Scientist: What is the target, and where does the binder sit?

Colleague: It is a PIN domain-containing protein from Clostridia, possibly just one domain of it. The site is a mostly helical surface with hydrophobic and positively charged side chains. Every structure and binding outcome here is computed, not measured.

Scientist: The target sequence is: MPVRLNVCSMNKKPKVFLDACCWIAAAISPDGGSAKILKLAKAGYIQIVVTKEILIEAHRNIKEDKKNGKKALTRFYCELQTTKIITVDEPTNEEKDCWRSLVAEKDCHVLAGAYKANADFLVSLDKKHILTEKVKKEFPIPVMDTKEFLTEILSNF

The starting 80-residue minibinder is: KITWEELAEDYDEMVSEFGEQFGLSSEMKEELNQISEAIKAKDKEKAIKLAKEAKEKYNNVFFLYIFLSELLREVEKIEQ

Is F18K/R73L predicted to enhance binding?

Colleague: No, it is predicted to reduce it. Originally, binder Phe18 in helix 1 rests against target Tyr77, and binder Arg73 in helix 4 pairs with target Glu64 while lying against the like-charged Arg60. The mutant cannot be placed reliably, and either edit could be responsible.

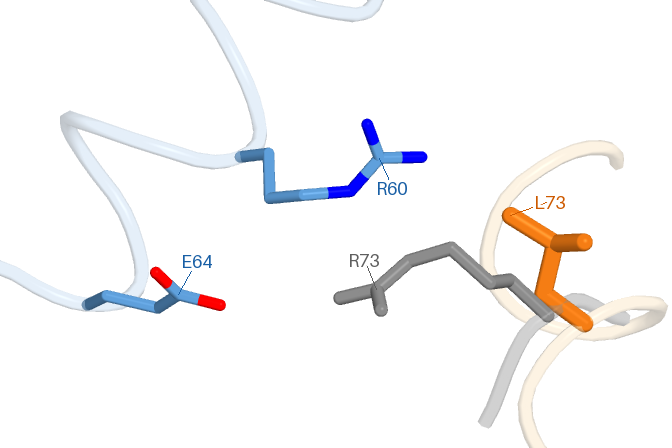
R73L near target Arg60 and Glu64, with the old side chain gray, the new one orange and target residues blue. Dashes in these pictures mark polar contacts in a single prediction; the text counts only contacts that most of the models share.

Scientist: Is F18H/E70R predicted to be better, worse or the same as the current lead, the starting design?

Colleague: Worse, with an uncertain binding position. Binder Glu70 in helix 4 touches target His59 and forms a salt bridge with Arg60. Arginine there might be repelled, but the binder's Phe18 contact is altered too.

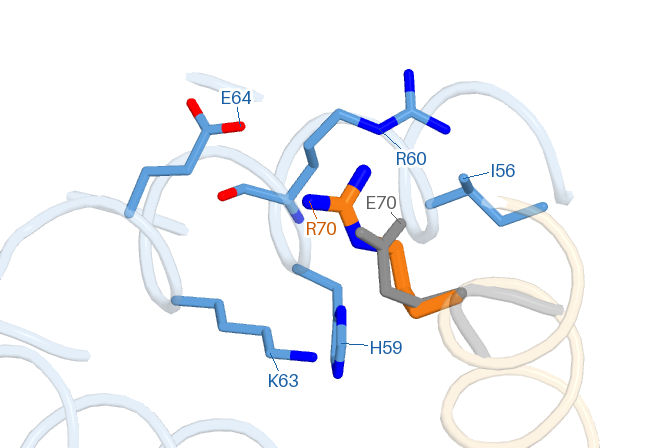
E70R laid onto the earlier design's pose, near target His59, Arg60 and Lys63.

Scientist: How does N59S/I66K fare in the predictions?

Colleague: It fares worse, and its placement is unresolved. Binder Asn59, in a loop, only grazes target Lys52, whereas binder Ile66 in helix 4 nestles against target Leu55, Ile56 and His59. Burying a charge there is a plausible cost, though the edits are not separated.

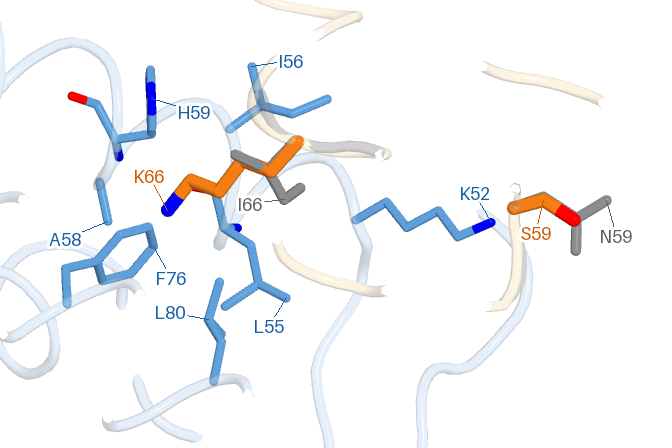
I66K and N59S laid onto the earlier design's pose, near target Lys52, Leu55, Ile56 and His59.

Scientist: With L72I, is the binder expected to become less sticky?

Colleague: No, stickier in the prediction, so this becomes the current lead. Neither side chain at this helix 4 position holds a contact with the target. However, binder Phe62 now reaches target Lys52, and binder Ile66 reaches target Leu80, suggesting an indirect adjustment of the helix.

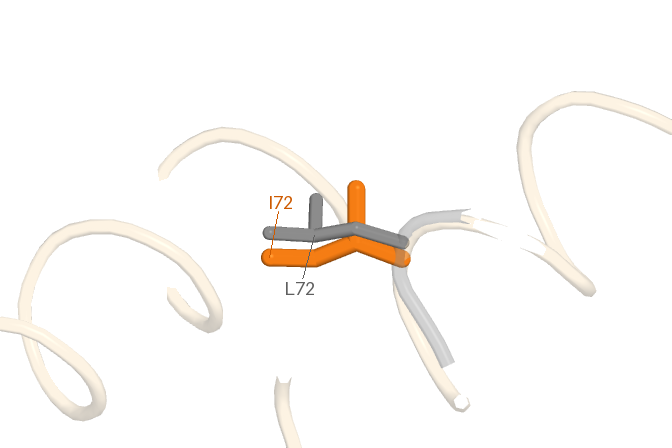
L72I, with no target residue close enough to be drawn.

Scientist: Does R73Q/E74D enhance predicted binding?

Colleague: No, it reduces it. Binder Asp74 keeps the salt bridge Glu74 makes with target Lys63, but Gln73 loses the arginine's contacts with target Arg60 and Glu64. That loss is the likelier cause, although the shorter acid could contribute.

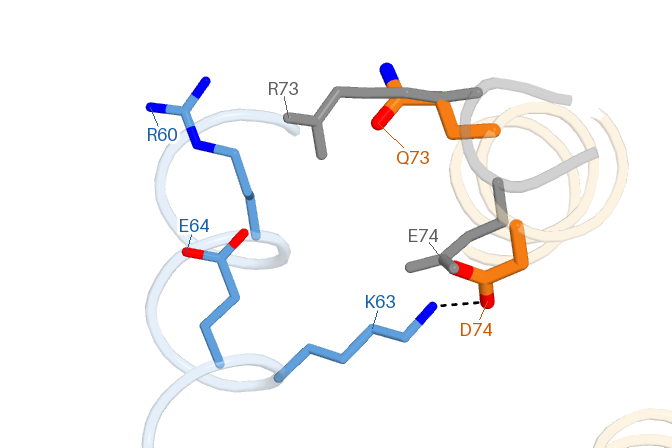
R73Q and E74D near target Arg60, Lys63 and Glu64.

Scientist: Is I66W/S69F better, worse or the same?

Colleague: It is predicted to be far worse, with no dependable binding arrangement. Binder Ile66 fits among target Leu55, Ile56, His59 and Leu80, and binder Ser69 brushes Ile56. Two large rings probably overcrowd this face of helix 4.

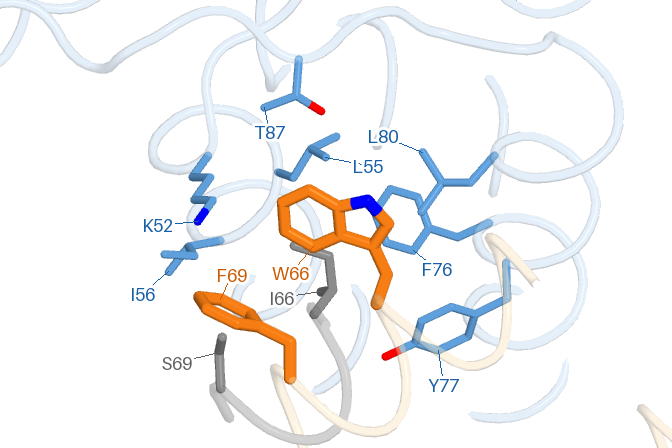
I66W and S69F near target Leu55, Ile56 and Leu80.

Scientist: How does E70D fare?

Colleague: Far better in the prediction, making it the current lead. Binder Asp70 still touches target His59, but trades the salt bridge with target Arg60 for one with Lys63, which it also lies against. The shorter side chain may simply fit this spot more comfortably.

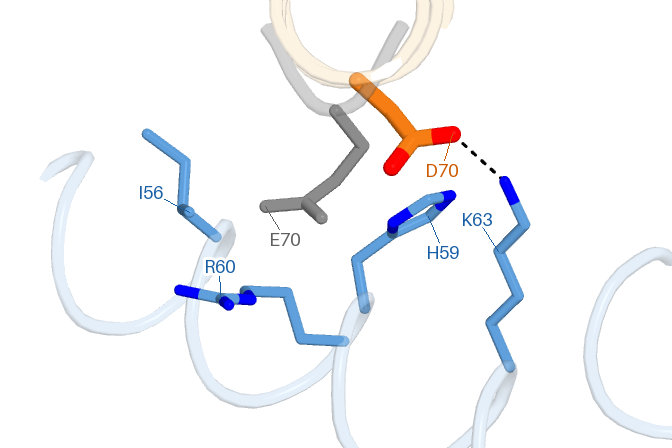
E70D near target His59, Arg60 and Lys63.

Scientist: Does F22L make the binder less sticky?

Colleague: Yes, it is predicted to. Binder Phe22 in helix 1 covers target Cys78 and Gln81. Leucine touches both plus Tyr77, and other helix 1 contacts appear, but binder Ile66 loses target Leu80. The broad ring may seat the binder better than leucine does.

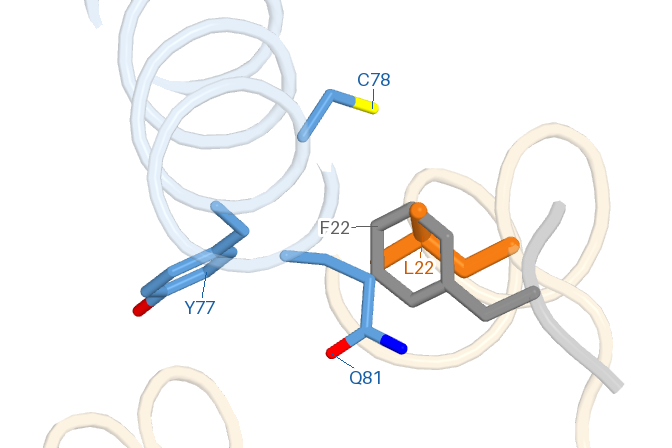
F22L near target Tyr77, Cys78 and Gln81.

Scientist: Does F18Y enhance binding?

Colleague: No, predicted binding falls. Binder Tyr18 retains target Tyr77 and adds a hydrogen bond to Thr74. Other contacts rearrange, with binder Phe67 leaving target Tyr77 and binder Phe62 moving from target Lys52 to Leu80. The new hydrogen bond apparently does not repay the disturbed packing.

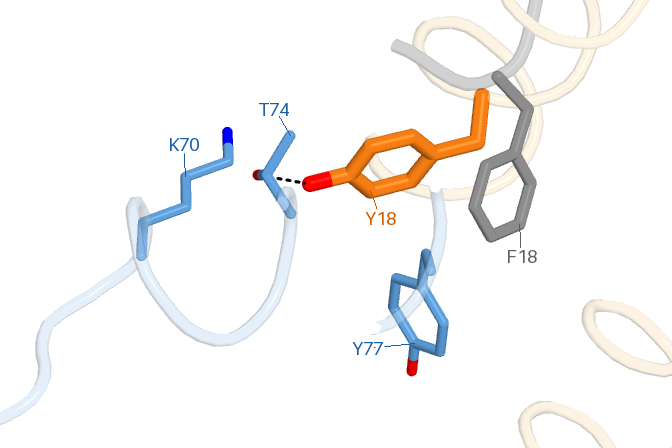
F18Y near target Lys70, Thr74 and Tyr77.

Scientist: Is Y65V better, worse or the same as the current lead?

Colleague: Far worse, as modelled. Binder Tyr65 in helix 4 lies against target Lys52, which valine fails to engage. The backbone hydrogen bond between binder Asn59 and that lysine also goes, as do helix 4 contacts with target Ile56 and Arg60. The ring seems to steady this whole edge.

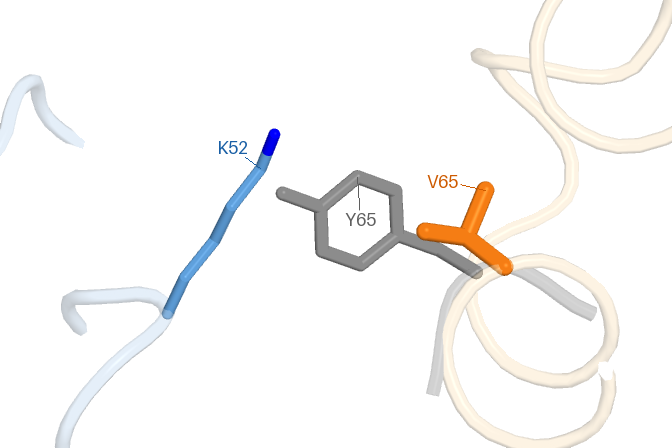
Y65V beside target Lys52.

Scientist: How does E13L fare?

Colleague: About equally in the prediction, so it is not kept. Binder Glu13 in helix 1 forms a salt bridge with target Lys70, while leucine makes no lasting contact. That pair seems dispensable, perhaps because water competes for it.

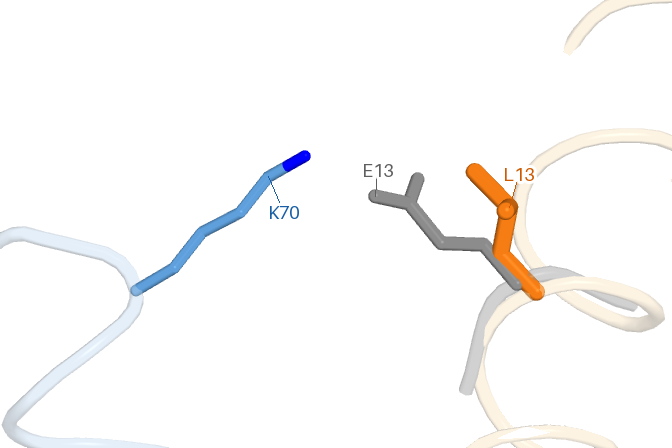
E13L near target Lys70.

Scientist: With F18L/F22N, does the binder become less sticky?

Colleague: Yes, much less sticky by prediction. Binder Leu18 keeps target Tyr77 and gains a backbone hydrogen bond with Gln81, but binder Asn22 loses target Cys78 and hardly reaches Gln81. Helix 4 also gives up contacts with target Tyr77, Leu80 and Arg60. Removing both rings probably unseats the hydrophobic cluster.

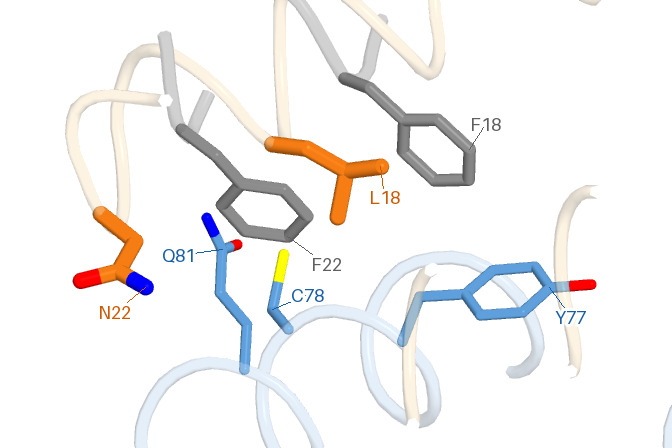
F18L and F22N near target Tyr77, Cys78 and Gln81.

Scientist: Does F63H enhance binding?

Colleague: No, predicted binding is essentially unaltered, and the current lead stays. Like the phenylalanine, binder His63 in helix 4 rests against target Tyr77 and Gln81. A flat ring may be enough here, even a polar one.

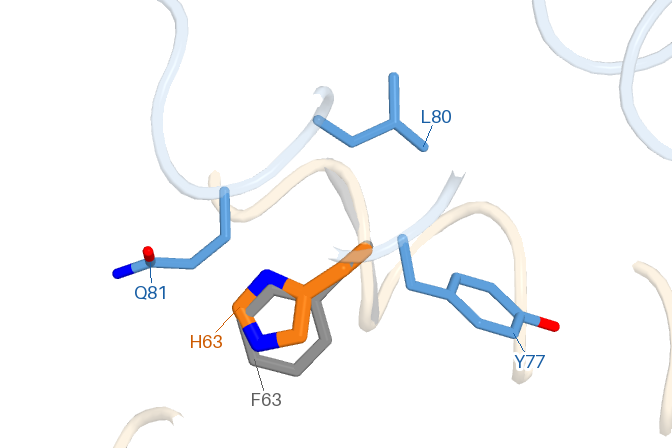
F63H near target Tyr77, Leu80 and Gln81.

Scientist: Is E17K/F63L better, worse or the same?

Colleague: The prediction is far worse. Binder residue 17 in helix 1 only skims target Thr74, before and after. Binder Leu63 keeps target Tyr77 but loses Gln81, and binder Arg73 leaves target Arg60. Losing the ring could matter, as could adding lysine near a positive surface.

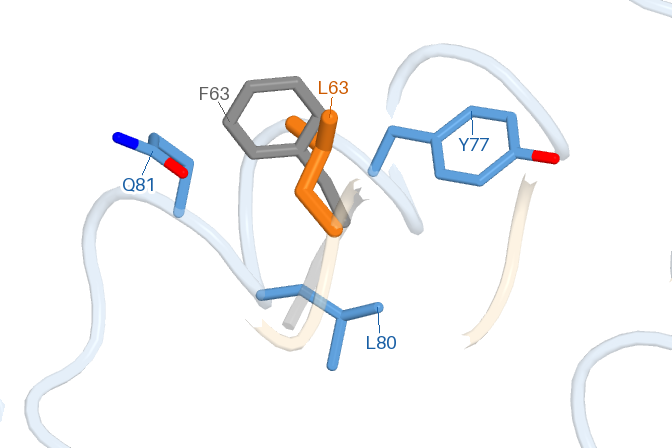
F63L near target Tyr77, Leu80 and Gln81.

Scientist: How does N59K/V61S fare?

Colleague: Far worse, as computed. Binder Lys59 loses the backbone hydrogen bond that Asn59 has with target Lys52, while binder residue 61 stays off the target either way. Charge repulsion or a reshaped loop could explain it.

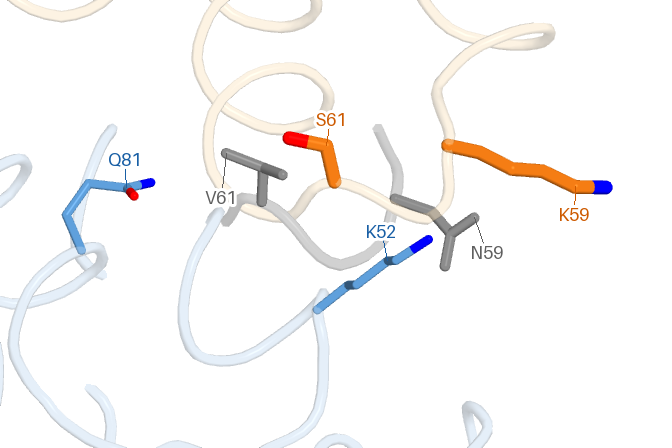
N59K and V61S near target Lys52 and Gln81.

Scientist: Does Q21R/D70G make the binder less sticky?

Colleague: No, it is predicted to be stickier, and becomes the current lead. Binder Arg21 in helix 1 settles against target Thr74, which glutamine only grazes. Binder Gly70 just brushes target His59, and both Asp70 and Glu74 of the binder lose their salt bridges with target Lys63. The new packing may outweigh that, or small size at binder position 70 may matter more than charge.

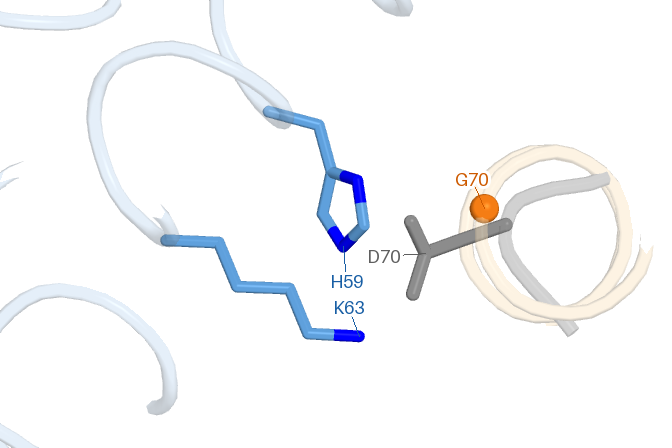
D70G near target His59 and Lys63.

Scientist: Does E13D/F67V enhance binding?

Colleague: No, predicted binding drops sharply, and the mutant cannot be positioned with confidence. In the current lead, binder Glu13 pairs with target Lys70, and binder Phe67 in helix 4 meets target Tyr77. Since E13L changes little, I suspect the lost ring.

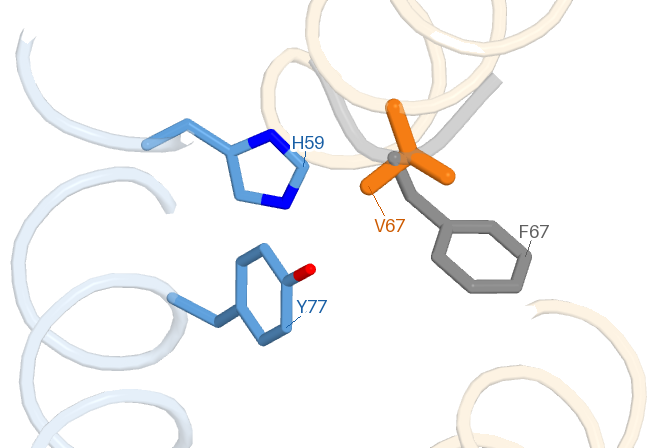
F67V near target His59 and Tyr77.

Scientist: Is M14T/I78A better, worse or the same?

Colleague: Better in the prediction, so it is the new current lead. Binder Thr14 in helix 1 has only a slight touch on target Tyr77, where methionine packs, and binder loop residue 78 remains off the target. Meanwhile, binder Asp10 gains a salt bridge with target Lys63, and binder Glu17 packs against and hydrogen bonds to target Thr74. Helix 1 may be settling differently, though neither edit is isolated.

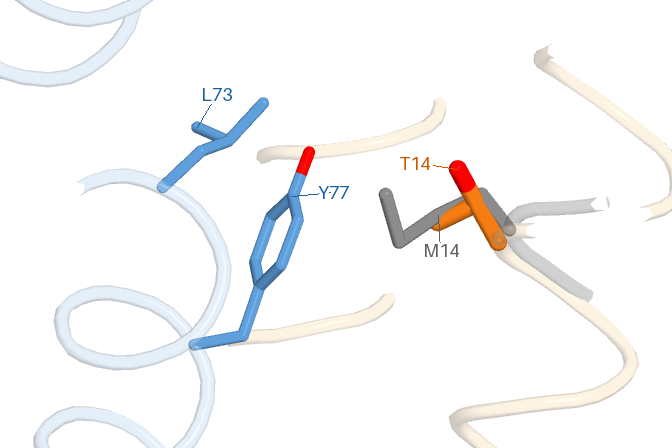
M14T near target Leu73 and Tyr77.

Scientist: How does D10F/F63H fare?

Colleague: It is predicted to fare far worse. Binder Phe10 replaces the salt bridge to target Lys63 with packing against Lys63 and Leu73, while binder His63 keeps target Tyr77 and Gln81. F63H alone is neutral in an earlier lead, which points to D10F, through lost charge or added bulk.

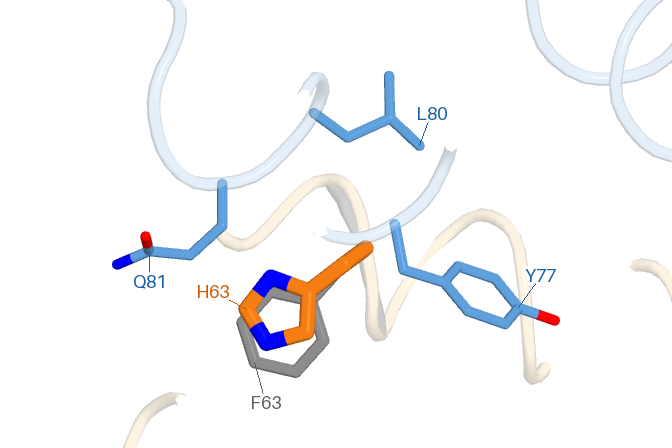
F63H near target Tyr77, Leu80 and Gln81.

Scientist: Which design is best overall?

Colleague: The one carrying M14T/Q21R/E70G/L72I/I78A relative to the start. It is predicted to bind far better, with a confidently modelled interface that includes the restored salt bridge between binder Glu74 and target Lys63.

Its sequence is: KITWEELAEDYDETVSEFGERFGLSSEMKEELNQISEAIKAKDKEKAIKLAKEAKEKYNNVFFLYIFLSGLIREVEKAEQ

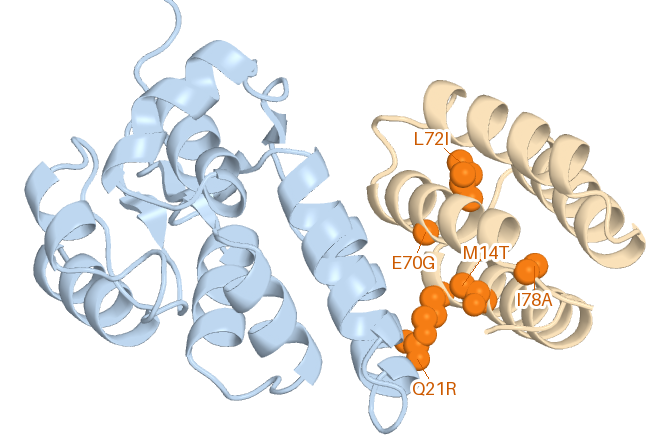
The final complex, with the target pale blue, the binder pale orange and side chains that differ from the start as orange spheres.

Scientist: So what does this target want from a binder?

Colleague: The predictions favor rings around target Tyr77, Cys78 and Gln81, supplied by binder Phe18, Phe22 and Phe67, with phenylalanine or histidine at 63. They favor a moderately sized hydrophobe, binder Ile66, against target Leu55, Ile56 and Leu80, and binder Tyr65 and Asn59 at target Lys52.

Around that core, the favored design offers binder Asp10 and Glu74 to target Lys63, binder Glu17 and Arg21 to target Thr74, and binder Arg73 to target Arg60. It has small residues at binder positions 14 and 70, and isoleucine at 72, off the interface.

The predictions argue against trading the rings for non-aromatic side chains and, less certainly because those edits come in pairs, against bulk or charge at binder position 66, bulk at 69 or 10, and positive charge at 17, 59 or 70. An added hydrogen bond is not favored when it disturbs the surrounding packing.